The target is an adhesin from Gammaproteobacteria.

Target sequence: MRMIFTFIFLLPALALADTTTYLCNYGSYSDQEGNHKVKNKFELNFIVDKDTSKSYLLGNNGSSEVKLFESSDQLAFIEITATGNLMTTAIDSKFNSVHSRNSIMFGEMLPSQYYGKCEVK

Starting nanobody, numbered sequentially like the target: QVQLQESGGGLVQAGGSLRLSCKASGILVQLYDMTWYRQAPGKERELVALISGQGYTKTVDSVKGRFTISRDNVQNTVYLEMNNLKPEDTAVYYCNAEDLTGVDSYWGQGTQVTVSS

Modelled complex:
Amino acid sequence: MRMIFTFIFLLPALALADTTTYLCNYGSYSDQEGNHKVKNKFELNFIVDKDTSKSYLLGNNGSSEVKLFESSDQLAFIEITATGNLMTTAIDSKFNSVHSRNSIMFGEMLPSQYYGKCEVK
Amino acid sequence: QVQLQESGGGLVQAGGSLRLSCKASGILVQLYDMTWYRQAPGKERELVALISGQGYTKTVDSVKGRFTISRDNVQNTVYLEMNNLKPEDTAVYYCNAEDLTGVDSYWGQGTQVTVSS
């Protein structure tokens, strides 16, 4: 009577990150000179990691942590760049978005607001 | 790998002209905010001119009417045309690229501009 010893290999469960991605595309902007169409694709990719309660904005080669403010009706992401620009991104309950850039460089005000929509991925 | 290489600096007499170039590799200049800065000895680095990824341009008041920033997407190069140069324009000129997210920022090594009286 041969006893067959079945070795059950318990593979470690791959932990899936609990993340939400907001992919935002902007088609127009305004500045001190008026309203303009976006000439080159302007896309923002925000990642919200629920496991760490941290949020990130993706660049071409990396990411930066951004501050998330949530309410029942909107999300806001806040970033201060390495060059000192203040950037904010608001997303409403219908996924309309405004991305605002405020910078003061050597006494020059360089503001702009971008208008678009986001998708959840 | 991203690289920015400035060129076109040198020694010039007051009233003269130079064209600086910032040739990029590893990025497309039209997808970045491109900025020229300068730093004179003993001074802080200061903004000179900006061309945004959308093509908006700005120059600091001290060089307005004398300096022009432009971009060539085929050559992947940003230019600073400097006219009516003055001794106070003497500095190392730096090119900066920042993507529209502000996440990625790159600097060139600089090119010396010296304006003699």

All structures and binding effects here are predictions from modelled interfaces, not measurements.

## Candidate 1

G102N+D104G alters the binder's CDR3 (third binding loop), written here as G102->N+D104->G. G102 grazes target E79, T81, A82 and M87, while D104 rests on target G59 and N61 and hydrogen-bonds to the N60 and N61 backbone. From what the model says, the pair likely diminishes binding. No reliable pose emerges. Glycine cannot replace aspartate's side-chain bonds, though either substitution could be responsible. The starting sequence remains the working design.

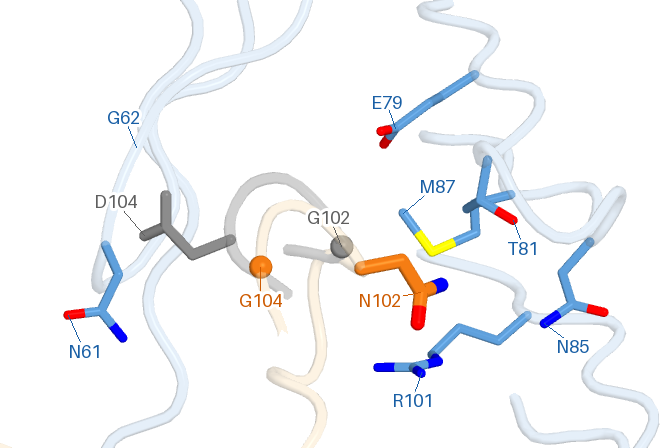
D104->G and G102->N near target N61, E79 and M87, with old side chains gray, new ones orange and target residues blue. Each close-up shows one of several predicted models, with close polar atoms joined by dashes; the text goes by what most predictions agree on, which may be fewer bonds.

## Candidate 2

L100->P+T101->Y+G102->N+D104->Y rewrites much of CDR3, where L100 lies against target F42 and T101 against target L44 and L57. On this prediction, the set would make binding weaker, and we discard it. The binder's placement is uncertain; a proline and two bulky rings may distort the loop.

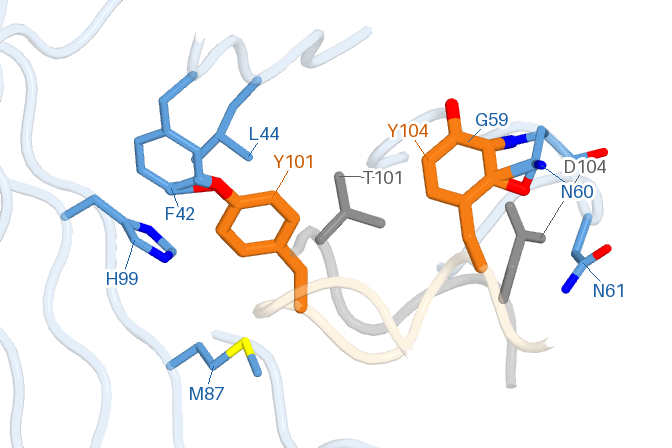
T101->Y and D104->Y with target F42, L44, N60 and N61.

## Candidate 3

In D33->R+L50->I, CDR1's D33 starts out salt-bridged to target R101, and CDR2's L50 only brushes target L110. If we introduce both, we expect looser binding. The model finds no dependable pose, plausibly because the new arginine would face another positive charge. Neither substitution is kept.

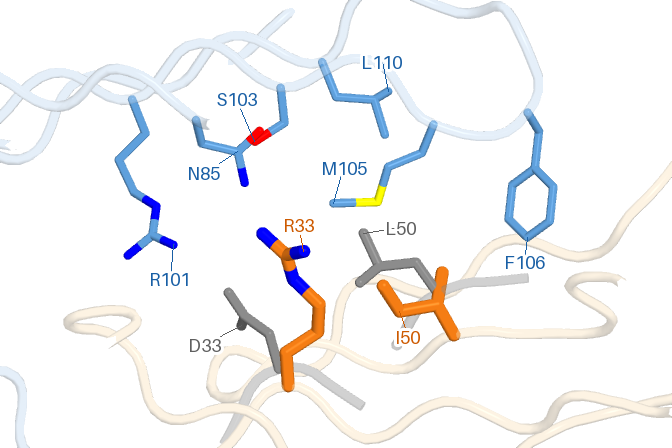
D33->R and L50->I with target R101, M105 and L110.

## Candidate 4

Q54->E+S105->H spans CDR2 and CDR3. Q54 sits against target Y29, V38 and Y114 and hydrogen-bonds to the target backbone at K39 and N40; binder S105 has no lasting partner. Predicted affinity turns out lower, so the working design stays. With no trustworthy pose, we cannot separate the new charge's effect from the histidine's.

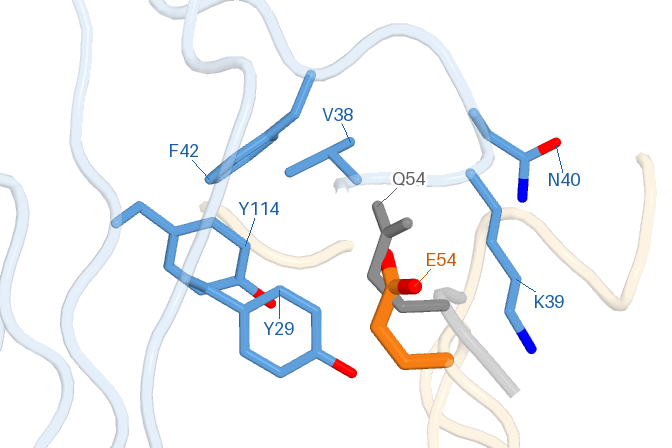
Q54->E with target Y29, V38, N40 and Y114.

## Candidate 5

G102->S+Y106->N changes the CDR3 glycine and binder Y106, which hydrogen-bonds to target N61. Modelled binding strength seems lower than for the working design, and the pair is dropped. The pose is unresolved, but asparagine may fall short of tyrosine's reach, or the loop may need glycine's flexibility.

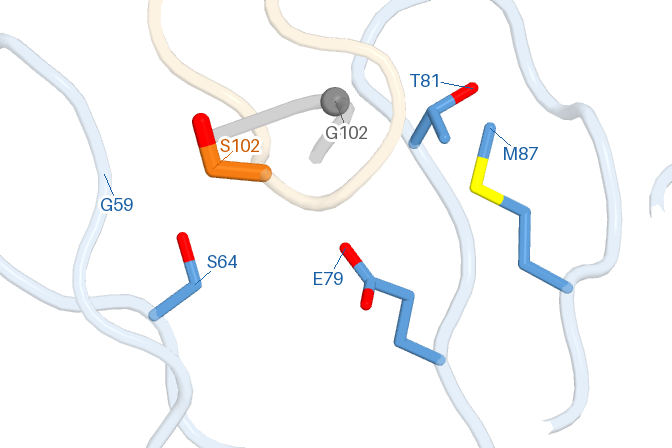
G102->S with target E79, T81 and M87.

## Candidate 6

Q54->G+Y106->F replaces the glutamine bonded to target K39 and N40 and the tyrosine bonded to target N61. The model says this likely diminishes binding. It cannot place the binder securely, perhaps because both substitutions delete hydrogen-bonding groups. We keep the starting sequence.

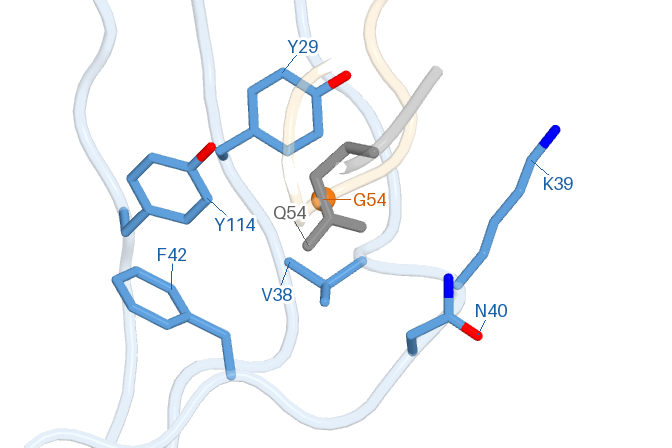
Q54->G with target Y29, K39, N40 and Y114.

## Candidate 7

Q30->E+Q54->E+K58->R+T101->S touches all three loops. Q30 skims target N40, Q54 lies by target Y29 and Y114, K58 pairs with target E108 and rests on L110, and T101 meets target L44 and L57. On this prediction, the combination would make binding stronger, and it becomes the working design.

Binder E30 hydrogen-bonds to target N40. E54 trades the old backbone bonds for a salt bridge with target R101 and hydrogen bonds to S112 and Y114, a natural setting for a carboxylate. R58 keeps the E108 bridge and spreads onto target F106, while S101 makes lighter contact than threonine did. Elsewhere, binder L28 gains target N40 and binder Y56 gains target D31, although binder G53 and D99 lose hydrogen bonds. Better charge pairing may explain the gain, but Q54->E also appeared in candidate 4, so credit belongs to the set.

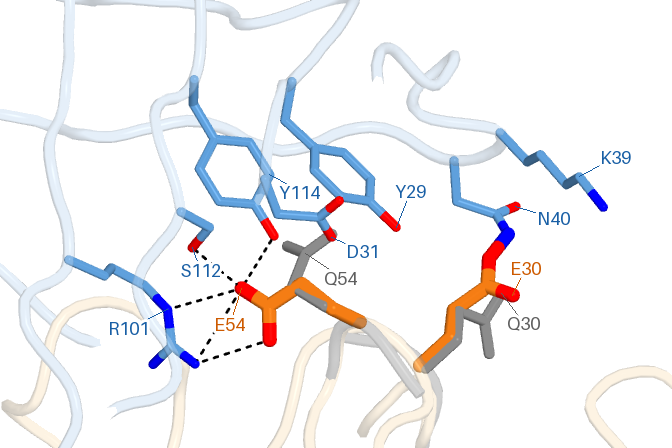
Q54->E and Q30->E with target N40, R101, S112 and Y114, the old binder overlaid on the new pose.

## Candidate 8

E30->N+L31->Q alters CDR1, where E30 bonds to target N40 and L31 just reaches target K41. If we introduce the pair, the model shows looser binding, so we set it aside. N30 engages target N40 more extensively, but Q31 finds no stable partner. Binder L28 leaves N40, and E54 loses its bonds to target R101 and S112, which may outweigh the local gain.

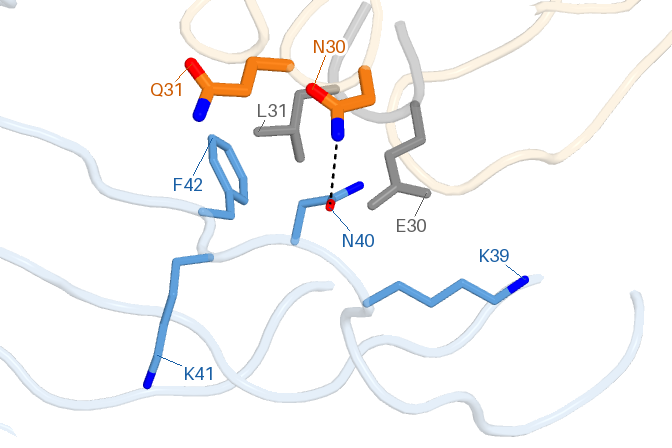
E30->N and L31->Q with target N40 and K41.

## Candidate 9

S52->L+D104->Q changes a CDR2 serine with no regular contact and the CDR3 aspartate bonded to the target's N60 and N61 backbone. Computed affinity turns out far lower, and the pair is discarded. No credible pose remains. Leucine may crowd CDR2, or the longer, neutral glutamine may miss aspartate's bonds.

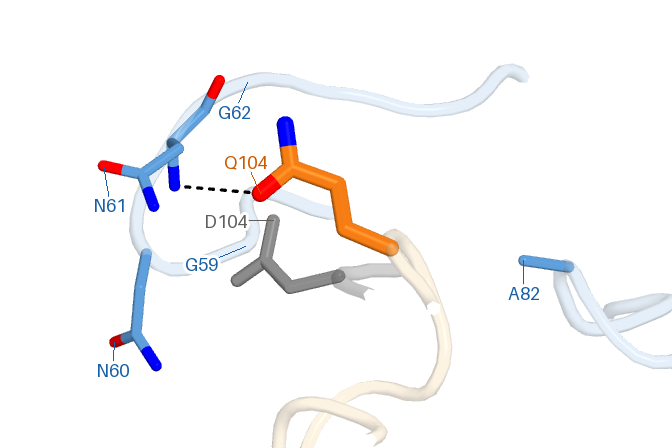
D104->Q with target G59, N60 and N61.

## Candidate 10

D33->W+R58->K acts on two binder salt bridges: D33 pairs with target R101 and touches M105, while R58 pairs with target E108 and covers F106 and L110. Predicted binding strength seems lower than for the working design, which we retain. The pose is uncertain. Lysine bridged to E108 at the start, so losing the acid at 33 is the likelier cause.

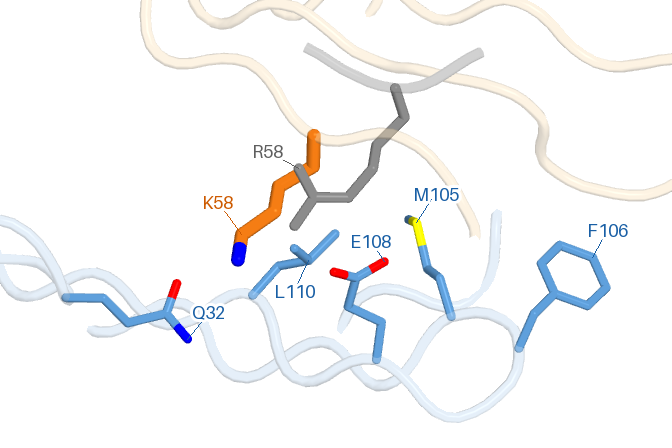
R58->K with target F106, E108 and L110.

## Candidate 11

I27->L+D104->R involves a CDR1 residue with no consistent contact and the aspartate that grips the target's G59–N61 loop. From what the model says, it likely diminishes binding and is not carried forward. L27 stays off the interface. R104 bonds to the target N61 backbone and touches G62, but gives up G59 and N60, suggesting that a short acid fits this loop better.

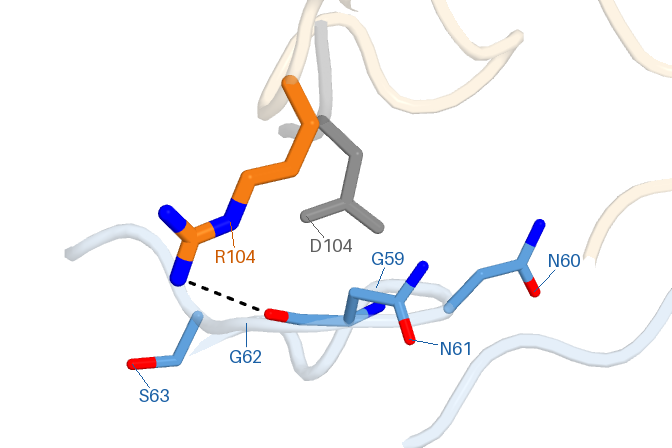
D104->R with target G59, N60, N61 and G62.

## Candidate 12

Next is D33->T+Y56->A+G102->L+Y106->F. Binder D33 pairs with target R101, and CDR2's Y56 bonds to target D31 and lies against E33 and L110. Binder G102 and Y106 make only glancing contacts. On this prediction, the set would make binding much weaker, so we drop it. The model settles on no pose; removing a salt bridge and an aromatic contact together may be too costly.

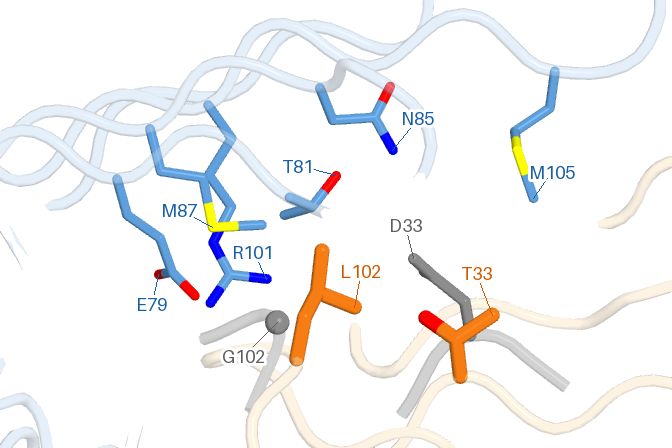
G102->L and D33->T with target T81, M87 and R101.

## Candidate 13

L28->S+Y56->A+G102->S+D104->V replaces the CDR3 glycine and the binder side chains resting on target N40, D31 and N60. If we introduce these, we expect far looser binding. No convincing pose appears, possibly because all three loops lose support at once. The working design is unchanged.

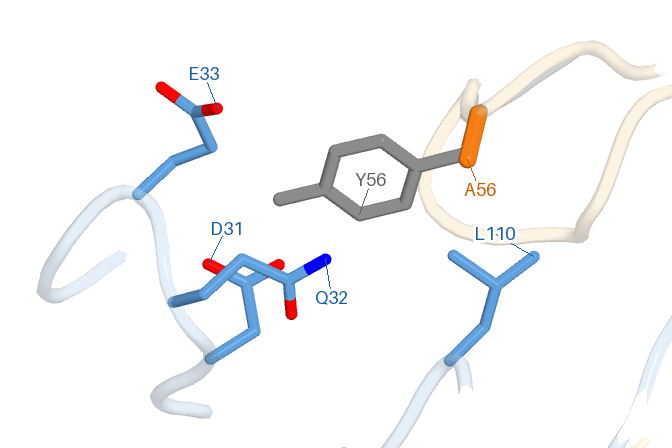
Y56->A with target D31, E33 and L110, the variant overlaid on the earlier design's pose.

## Candidate 14

L50->I+T57->A lies in CDR2. L50 now sits against target M105 and F106, while T57 has no sustained contact. Predicted affinity turns out higher, making this the working design. I50 keeps the same hydrophobic partners, and A57 stays off the target. Binder R58 shifts its packing from target E108 to M105 but retains its salt bridge. These small changes do not clearly explain the gain, though they suggest that D33->R was the liability in candidate 3.

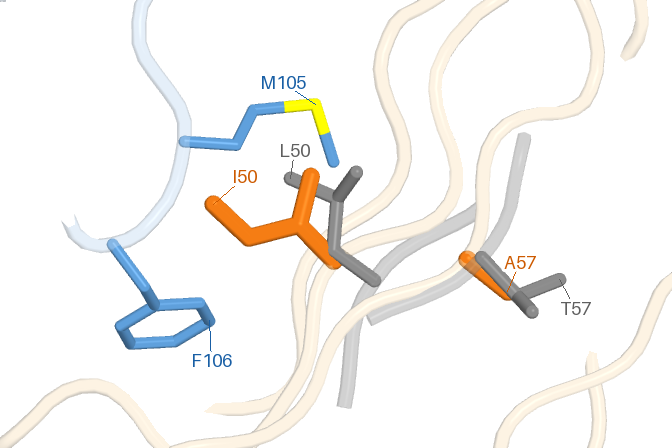
L50->I and T57->A with target M105 and F106.

## Candidate 15

S52->Y+Y56->S swaps two CDR2 residues. S52 now touches target M105, and Y56 engages target D31, E33 and L110. Modelled binding strength seems lower than for the working design, so the swap is dropped. Neither new residue holds a contact, and the binder shifts, with L28 and E30 losing target N40 and I50 losing target F106. The ring apparently cannot do the same job from position 52.

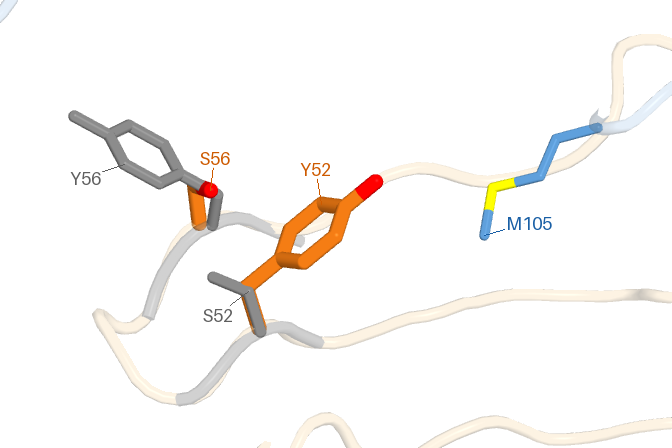
Y56->S and S52->Y with target M105, the old binder overlaid on the new pose.

## Candidate 16

In R58->S+G102->Y, binder R58 bridges to target E108 and covers M105, F106 and L110, while G102 skirts target S64, E79, T81 and M87. The model says the pair likely diminishes binding sharply, and we discard it. Y102 rests on target T81 and M87 and bonds to N85. However, S58 keeps only target F106, and binder Y56 loses packing on target D31 and E33. The tyrosine's new contacts seem unable to offset those losses.

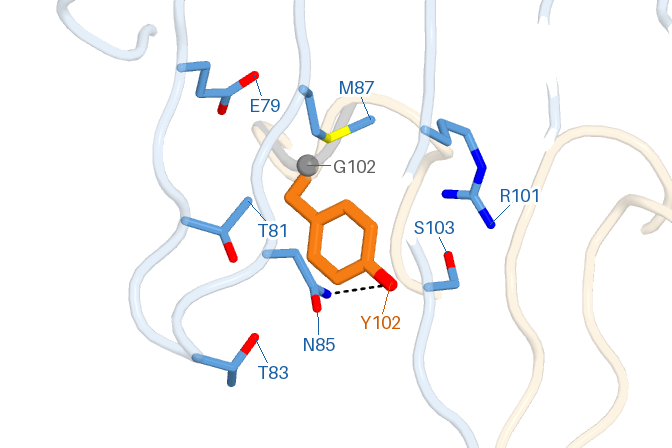
G102->Y with target T81, N85 and M87.

## Candidate 17

R58->N+T59->V changes the same arginine and its CDR2 neighbour, which brushes target F106. On this prediction, it would make binding weaker and is not kept. V59 remains marginal, and N58 retains only target F106. Binder Y56 turns from target D31 toward M105 and E108. As with serine, a short neutral residue at 58 loses the salt bridge, the probable cause.

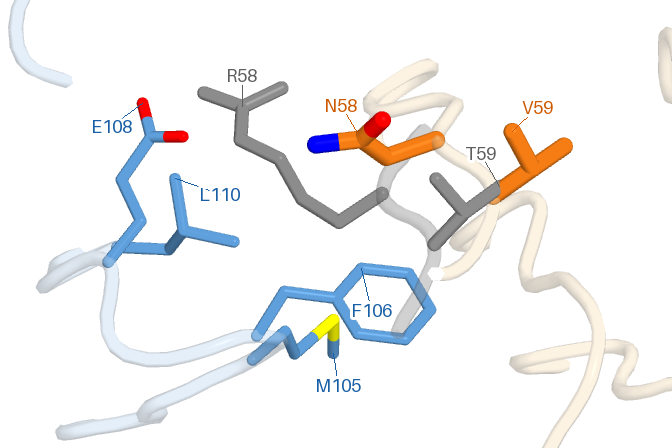
R58->N and T59->V with target M105, F106 and E108.

## Candidate 18

E30->Q+Y56->R+R58->F+D104->Y replaces the binder residues bonded to target N40, D31, E108 and N60, respectively. If we introduce them together, we expect much looser binding. The model offers no reliable pose, perhaps because so many polar anchors change at once. The working design stays.

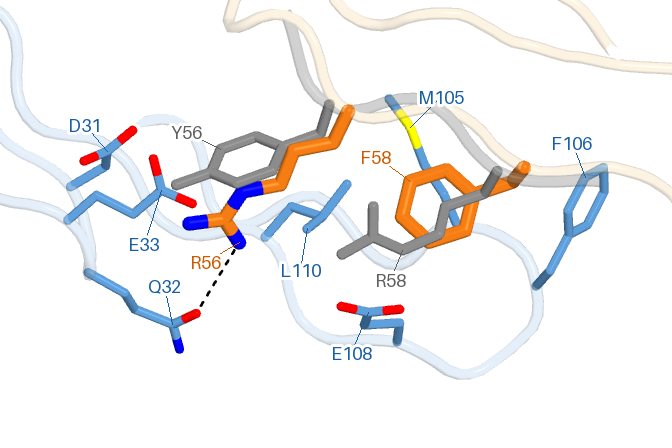
Y56->R and R58->F with target D31, F106 and E108.

## Candidate 19

L28->I+G53->A changes CDR1's L28, which leans on target N40, and CDR2's G53, now without a persistent partner. Computed affinity turns out higher, and we keep both. I28 stays on N40, and A53 lightly meets target Y114. Binder L31 also reaches N40, binder Y106 bonds to target N60, and binder L100 moves its backbone bond from target R101 to H99. The substitutions may stiffen the loops favorably, though neither is tested alone.

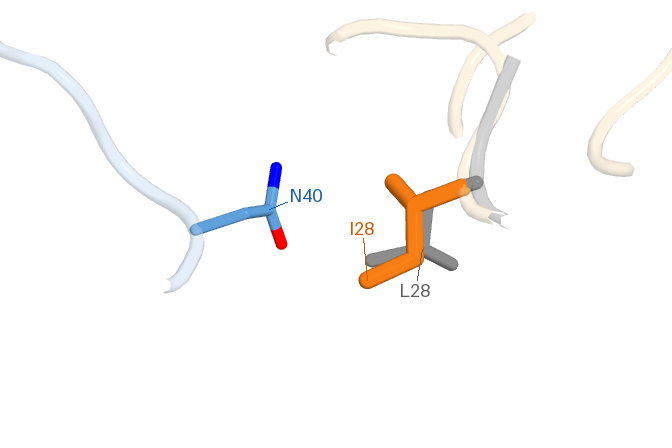
L28->I with target N40.

## What the target favors

The best design is candidate 19, carrying L28->I+Q30->E+L50->I+G53->A+Q54->E+T57->A+K58->R+T101->S. Its interface is confidently modelled, and its predicted binding is far better than the starting nanobody's.

Final sequence: QVQLQESGGGLVQAGGSLRLSCKASGIIVELYDMTWYRQAPGKERELVAIISAEGYARTVDSVKGRFTISRDNVQNTVYLEMNNLKPEDTAVYYCNAEDLSGVDSYWGQGTQVTVSS

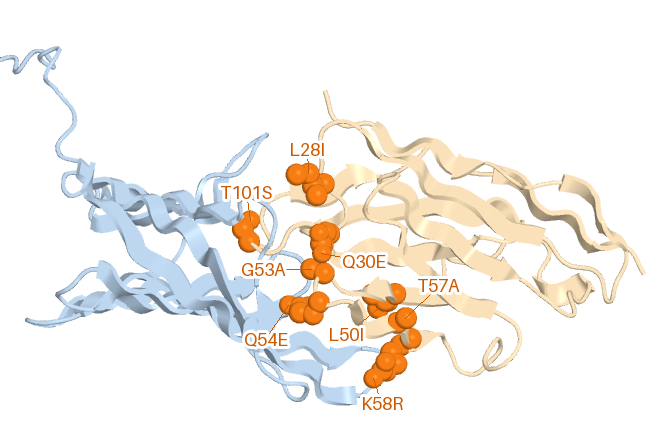
The final complex, target pale blue and binder pale orange, with side chains that differ from the start as orange spheres.

The predictions favor complementary charges against the target's strands: acids at binder 33 and 54 for target R101, and a long basic side chain at binder 58 for target E108. Binder Y56 supplies a ring and hydroxyl for the target's D31–E33 loop, while L47, I50 and V60 provide hydrophobic cover for the M105–F106 patch.

In CDR1, aliphatic residues at 28 and 31 and glutamate at 30 gather around target N40. In CDR3, hydrophobic L100 meets target F42 and Y114, and S101 and V103 meet target L57. Binder D104 and Y106 offer hydrogen bonds to the target's N60–N61 loop.

The predictions discourage removing the charge at binder 33 or 58, shrinking Y56, enlarging S52, and replacing G102 or D104. Every such candidate is predicted to bind worse, although each carries other substitutions too. The modelled gains come from conservative changes that keep these anchors in place.